Antibody Fv designs against an Acinetobacter YjgF family translation initiation inhibitor

Target: MKTTSTPRTSCLNILNPETLYNPQPFAYSHVVEVQNFRRILHIAGQGGETRDGELSAVFAEQVWQAFHNLESALHAVDATLQDVAVLRVLIVEHSVEKHTVLIEIMQQLWRNQAFPACTLIPVSGLALTTMLFEVEATAYTV

Starting Fv: VH: EVQLVESGGGLVQPGGSLRLSCAASGLTSKFYRESWVRQAPGKGLEWVSVFGINEPLDNADSVKGRFTISRDNSKNTLYLQMNSLRAEDTAVYYCARHDLGGDSAVWGQGTTVTVSS VL: DIQMTQSPSSLSASVGDRVTITCRASQSIDVFLNWYQQKPGKAPKLLIYAASKLQSGVPSRFSGSGSGTDFTLTISSLQPEDFAIYYCQELLGSGGIYTFGPGTKVDIK

Backbone model:
Amino acid sequence: MKTTSTPRTSCLNILNPETLYNPQPFAYSHVVEVQNFRRILHIAGQGGETRDGELSAVFAEQVWQAFHNLESALHAVDATLQDVAVLRVLIVEHSVEKHTVLIEIMQQLWRNQAFPACTLIPVSGLALTTMLFEVEATAYTV
Amino acid sequence: EVQLVESGGGLVQPGGSLRLSCAASGLTSKFYRESWVRQAPGKGLEWVSVFGINEPLDNADSVKGRFTISRDNSKNTLYLQMNSLRAEDTAVYYCARHDLGGDSAVWGQGTTVTVSS
Amino acid sequence: DIQMTQSPSSLSASVGDRVTITCRASQSIDVFLNWYQQKPGKAPKLLIYAASKLQSGVPSRFSGSGSGTDFTLTISSLQPEDFAIYYCQELLGSGGIYTFGPGTKVDIK
Repeated sequence: MKTTSTPRTSCLNILNPETLYNPQPFAYSHVVEVQNFRRILHIAGQGGETRDGELSAVFAEQVWQAFHNLESALHAVDATLQDVAVLRVLIVEHSVEKHTVLIEIMQQLWRNQAFPACTLIPVSGLALTTMLFEVEATAYTV
Repeated sequence: EVQLVESGGGLVQPGGSLRLSCAASGLTSKFYRESWVRQAPGKGLEWVSVFGINEPLDNADSVKGRFTISRDNSKNTLYLQMNSLRAEDTAVYYCARHDLGGDSAVWGQGTTVTVSS
Repeated sequence: DIQMTQSPSSLSASVGDRVTITCRASQSIDVFLNWYQQKPGKAPKLLIYAASKLQSGVPSRFSGSGSGTDFTLTISSLQPEDFAIYYCQELLGSGGIYTFGPGTKVDIK
């Protein structure tokens, strides 16, 4: 039985067992193993609001801004997207088109490799009636 | 109504170089991918290179190390620099723009590259 | 690396015939599949996206079905203007590259 191991940070190891389908085209990994870390960083769900609270009506713009906000939160604690072990993604009125937008953005942000573990949850609504997307993350650093 | 126009094709000898251009016009969204797709005479479509939202993303294995995609946002123009050209690179080269999500696609008319002695 | 195949490679049919073209992916791509029509000397034109959704302006005689690895494009009543090559394309992408099927040529008798 073989397991594919992907390059990692000093405390993260990406594992995709060959007994499971290949998750990389869907921009996630089956397993992120965490060892020898000093900090656990819980990043609250990020929506697509700008610093001034503006929220685009366009789903893709909300997704892009939400990940930018996630990067900003991580940067404030001396971390990056590469330190993220797991994501939870919330999508209002999920569709194949919205799923493809998410995949394409994640492929770019993680450079098509070493994706975090991820759960996608369709929801009926989020904290604001105009929110279409939210992303929560847990990261680990040394 | 986005329109794409390719240019820069022509006849070149093996080992030579060409730079293709794809000028975009019309109203555009912020979130799209742009790519080069080629079609050899009598053959199917082959994806060659892709430019992501704000940076180059990847090239097909058959052209890695030889082709470089780039974009000049001030001119709204996508480029493909083709070096070390081979006979098998002979094709019509299309540029294509895909909105994220794949529900909209715009193609140019194509520009012909012929690599021959 | 997702490989796409199409069947048949070519076919001839009469106006009014029902035409069925199949596309197979080497691994599940869920519904992330487009169908294109390409007429001689022209760029490809999107017909169907998300496996089954008809693009705006495309005649209702075109329909798509399938999910996972097996997909079908159907032309319910072939018209003279449907002479073309039809390509499927996966949109799941590995490394940002979307693979096309080899194409199916439809000739009108």

The starting Fv sat on helical surfaces of the target bearing Pro25, Phe26, Trp64 and the stretch from Val96 to Gln108, and reached the loop residues Arg111 and Asn112. Numbering is sequential along each chain. Antibody residues are labelled heavy or light, and unlabelled residues are the target's.

All structures and binding effects were inferred from computed models, not measured. Each round edited the template, meaning the best design so far.

Round 1 combined heavy p.Arg33Tyr with light p.Ser94Pro and p.Gly95Leu, and the predicted effect on affinity was beneficial. Heavy Arg33 had hydrogen-bonded to Gln107 and the Glu104 backbone, whereas tyrosine only grazed Glu104. Light Pro94 rested against Asn112, where serine had made no steady contact. Light Leu95 kept glycine's backbone bond to Asn112, added one to Gln107, and lay against Glu104 and Gln108. A closer-fitting, stiffer light CDR3 may have outweighed the lost arginine bonds. All three edits entered the template.

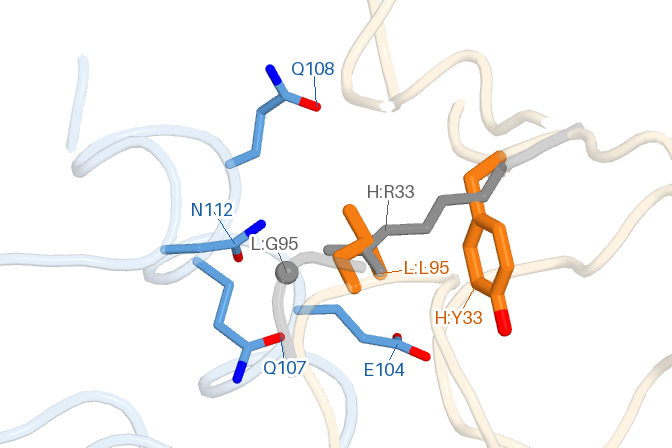
Light p.Gly95Leu and heavy p.Arg33Tyr near Glu104, Gln107, Gln108 and Asn112, with old side chains gray (overlaid on the new pose), new ones orange and target residues blue. Each close-up shows one of several predicted models, with close polar atoms joined by dashes; the text counts only contacts that most of the models share.

Round 2 made heavy p.Glu55Asp, p.Leu57Asn and p.Asp103Tyr, and predicted binding deteriorated sharply relative to the template. The variant could not be placed reliably. Heavy Glu55 had hydrogen-bonded to Gln108 and formed a salt bridge with Arg111, which the shorter aspartate might struggle to reach. The other two positions had made only marginal contact.

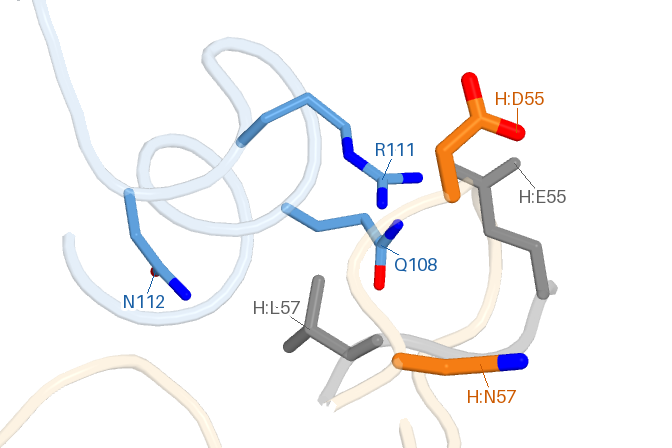
Heavy p.Glu55Asp and p.Leu57Asn, overlaid on the template's pose, near Gln108, Arg111 and Asn112.

Round 3 paired heavy p.Gly52Lys with light p.Tyr49Ile, and all told the variant was expected to bind much more weakly. Where glycine had skimmed Gln108, heavy Lys52 hydrogen-bonded to it and to the Glu104 backbone. Light Ile49, however, lost tyrosine's hydrogen bond and close contact with Glu97, and light Leu95 left Glu104. The new bonds apparently did not repay these losses.

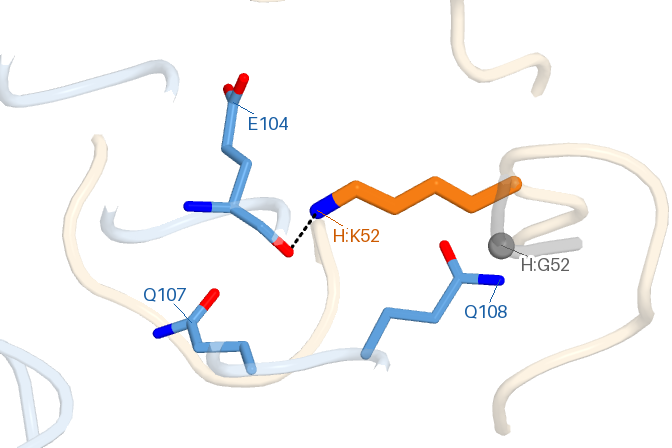
Heavy p.Gly52Lys near Glu104, Gln107 and Gln108.

Round 4 tried heavy p.Tyr33Phe and light p.Leu92Phe, a mutant predicted to bind less avidly than the template. Heavy Phe33 sat more snugly against Glu104, and light Phe92 covered Pro25 and Phe26 as leucine had. The cost may have lain elsewhere: light Tyr49 lost its bond to Glu97 and light Pro94 left Asn112, although other contacts formed.

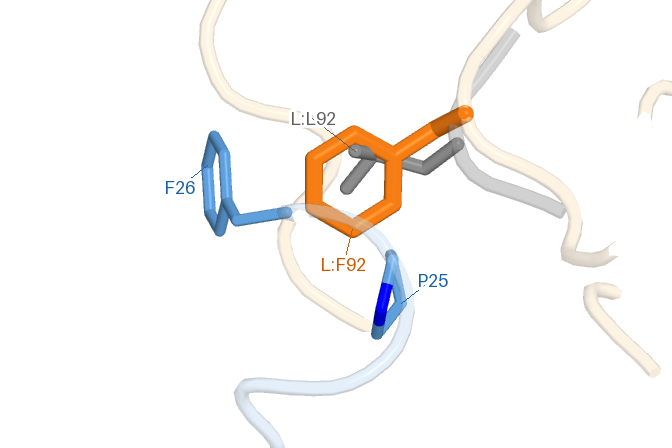
Light p.Leu92Phe beside Pro25 and Phe26.

Round 5 introduced heavy p.Gly52Lys and p.Asp103Glu, giving what was probably a far weaker binder than the template in the prediction. No dependable complex emerged. The original residues had only brushed Gln108 and Glu97, respectively, so lost contacts explained little. Heavy position 52 may have had too little room for a long side chain.

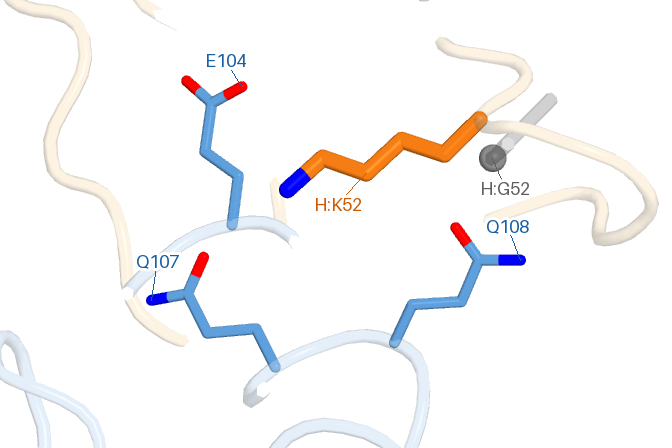
Heavy p.Gly52Lys beside Glu104, Gln107 and Gln108.

Round 6 joined heavy p.Glu55Trp to light p.Pro94Asp, which was strongly detrimental to modelled binding. The pose was uncertain, but tryptophan could not have kept glutamate's salt bridge with Arg111. Aspartate also removed the proline ring that had rested against Asn112.

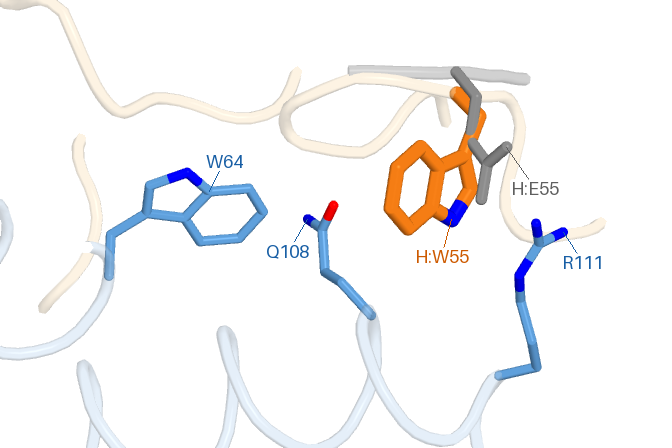
Heavy p.Glu55Trp near Trp64, Gln108 and Arg111.

Round 7 brought heavy p.Gly52Asn and p.Asp103Lys together with light p.Pro94Leu, and the computed effect on affinity was severely detrimental. There was no trustworthy pose to inspect. Only light Pro94 had made a firm contact, with Asn112, and replacing it and a glycine could have reshaped both of their loops.

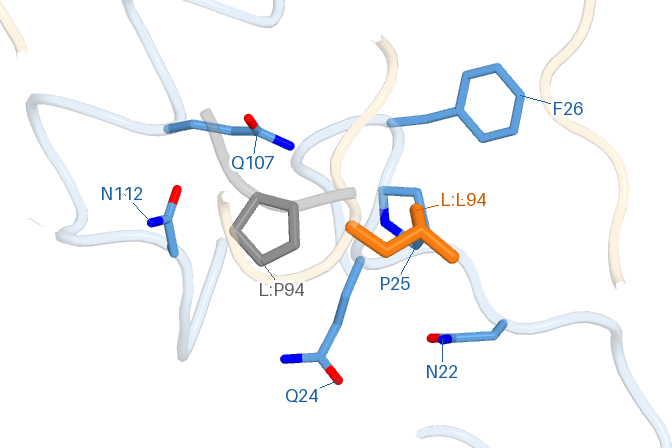
Light p.Pro94Leu, overlaid on the template's pose, near Pro25, Phe26, Gln107 and Asn112.

Round 8 made heavy p.Ile53Thr and p.Asn54Tyr, and predicted binding improved on the template. Heavy Thr53 gave up isoleucine's packing with Ile105 and Gln108, but stayed against Trp64, kept the backbone bond to Gln108 and added a side-chain bond there. Heavy Tyr54 met Trp64 as asparagine had, plausibly with a broader aromatic face. Heavy Lys30 gained a salt bridge with Glu61, while light Tyr49 left Glu97. Both edits were carried forward.

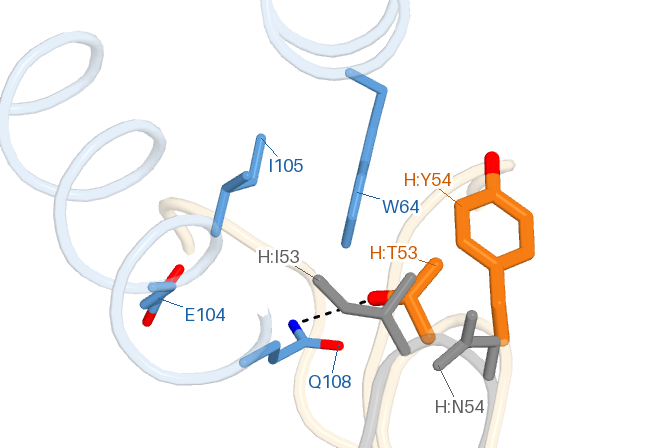
Heavy p.Ile53Thr and p.Asn54Tyr near Trp64, Ile105 and Gln108.

Round 9 coupled heavy p.Tyr54Asn with light p.Leu91His, and on balance the variant was predicted to bind more weakly. Asparagine kept only faint contact with Trp64, and heavy Leu57 lost a backbone bond to Arg111. Light His91 just reached Thr100 and Glu104, where leucine had had no steady partner. Losing the aromatic ring seemed the likelier cause.

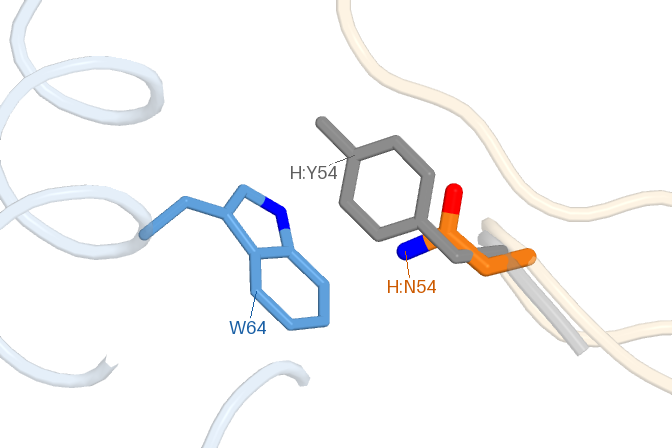
Heavy p.Tyr54Asn beside Trp64.

Round 10 tested heavy p.Leu57Phe and light p.Pro94Tyr, and this mutant was expected to bind far less avidly than the template. Heavy Phe57 spread across Gln107, Gln108, Arg111 and Asn112 but lacked leucine's backbone bond to Arg111. Light Tyr94 abandoned Asn112 and only grazed Gln107. Extra bulk seemed a poor trade on this polar patch.

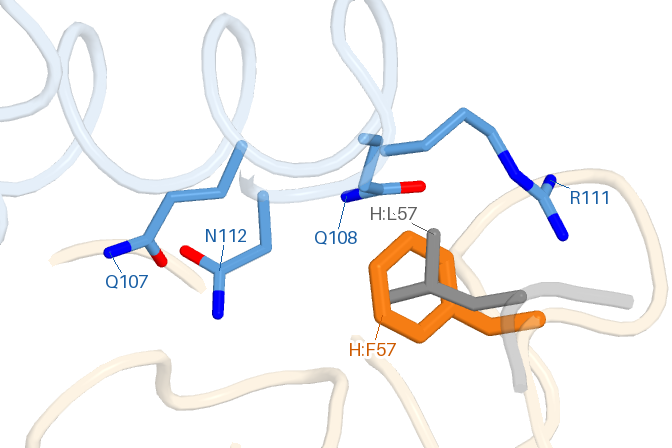
Heavy p.Leu57Phe near Gln107, Gln108, Arg111 and Asn112.

Round 11 altered heavy CDR3 with p.Leu100Phe and p.Gly101Ala, and the modelled variant was probably much the weaker binder. Its placement was unresolved. Heavy Leu100 had nestled among Trp64, Glu104 and Ile105, and heavy Gly101 had bonded to Glu104 through its backbone. Enlarging either could have crowded that fit.

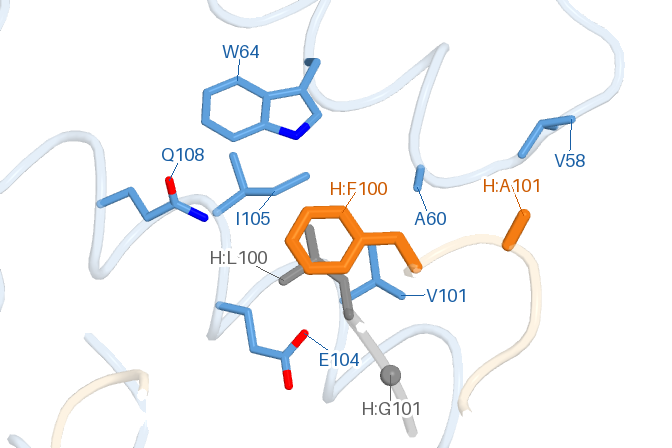
Heavy p.Leu100Phe and p.Gly101Ala near Trp64, Glu104 and Ile105.

Round 12 combined heavy p.Thr53Ile with light p.Leu91His, which was beneficial as far as predicted binding went. Heavy Ile53 traded threonine's side-chain bond to Gln108 for packing and kept the backbone bond. Light His91 hydrogen-bonded to Glu104, giving the acid a polar partner that leucine could not supply. Heavy Tyr54 also reached Gln108 and light Asp30 met Phe26, though heavy Lys30 lost its salt bridge. Both edits joined the template, their separate shares unknown.

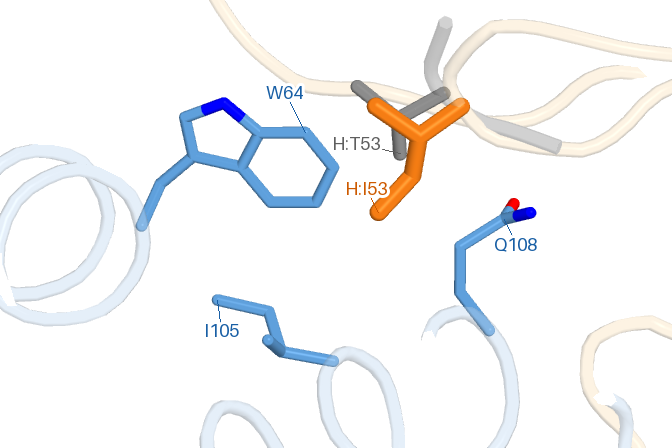
Heavy p.Thr53Ile near Trp64, Ile105 and Gln108.

Round 13 made light p.Asp30Asn and p.Leu92Phe, and the predicted effect on affinity was heavily detrimental. Light Asn30 drew back from Phe26, while light Phe92 kept leucine's partners, Pro25 and Phe26. Light Phe32 lost His99, Thr100 and Ile103, perhaps displaced by the larger ring.

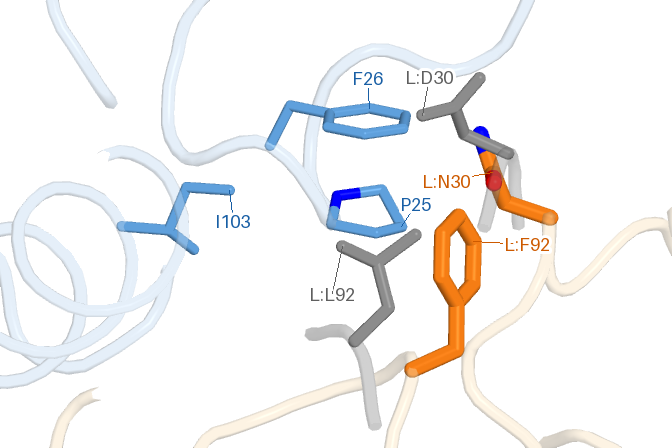
Light p.Leu92Phe and p.Asp30Asn near Pro25, Phe26 and Ile103.

Round 14 introduced heavy p.Ile53Gln and p.Leu57Asn, and computed binding fell far below the template's. No credible pose was found. Heavy Ile53 had lain against Trp64 and Gln108, and heavy Leu57 against Arg111. Flexible or polar amides may have substituted poorly for these branched side chains.

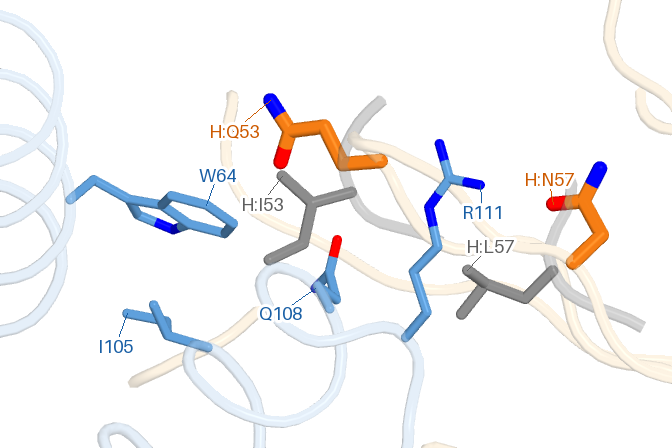
Heavy p.Ile53Gln and p.Leu57Asn near Trp64, Gln108 and Arg111.

Round 15 paired heavy p.Tyr54Ile and p.Leu57Glu, and overall the variant was predicted to bind much more weakly. Heavy Ile54 stayed with Gln108, adding a backbone bond, but lost Trp64. Heavy Glu57 exchanged packing with Arg111 for a bond to Asn112. Light Phe32 also left His99 and Ile103, suggesting that the disturbance crossed the interface.

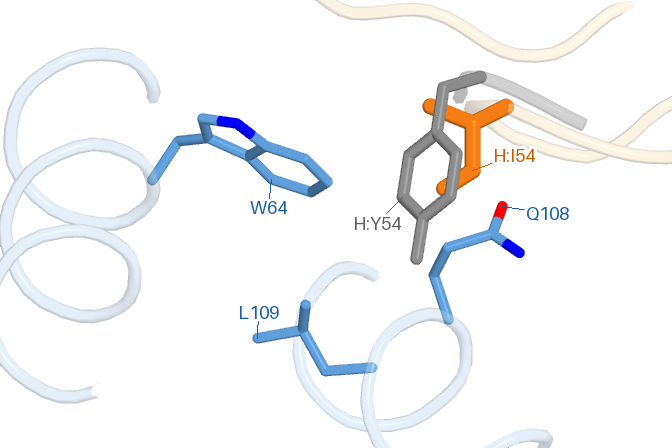
Heavy p.Tyr54Ile near Trp64, Gln108 and Leu109.

The best design came from round 12, with a confidently modelled interface and predicted binding far better than the start's. It retained heavy p.Arg33Tyr and p.Asn54Tyr and light p.Leu91His, p.Ser94Pro and p.Gly95Leu.

Final Fv: VH: EVQLVESGGGLVQPGGSLRLSCAASGLTSKFYYESWVRQAPGKGLEWVSVFGIYEPLDNADSVKGRFTISRDNSKNTLYLQMNSLRAEDTAVYYCARHDLGGDSAVWGQGTTVTVSS VL: DIQMTQSPSSLSASVGDRVTITCRASQSIDVFLNWYQQKPGKAPKLLIYAASKLQSGVPSRFSGSGSGTDFTLTISSLQPEDFAIYYCQEHLGPLGIYTFGPGTKVDIK

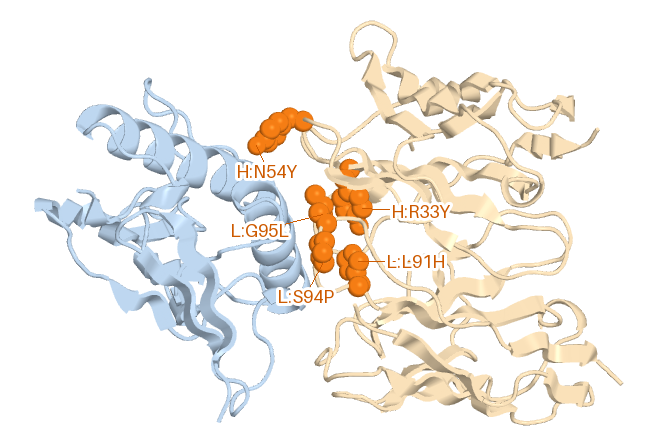
The final complex, with the target pale blue, the binder pale orange and side chains differing from the start as orange spheres.

Because edits always came in groups, preferences at single positions remained inferences. Around Trp64, the predictions favored aromatic heavy Phe31 and Tyr54 beside a β-branched residue at heavy 53, with heavy Leu100 against Ile105. Glu104 was served by hydrogen bonds from light His91 and the heavy Gly101 backbone, and by packing from light Leu95. Arg111 suited the long acid of heavy Glu55 and the aliphatic heavy Leu57, while Asn112 suited light Pro94. Light Phe32 and Leu92 gave Phe26 hydrophobic cover, and light Tyr49 and Lys53 gave Glu97 a hydrogen bond and a positive charge.

The predictions disfavored variants that enlarged heavy Gly52, the heavy Leu100–Gly101 pair or light Leu92, or that replaced heavy Tyr54, Glu55, Leu57, Asp103 or light Pro94. They favored aromatic cover on Trp64 and polar partners for the charged residues, without added bulk where the loops already fitted.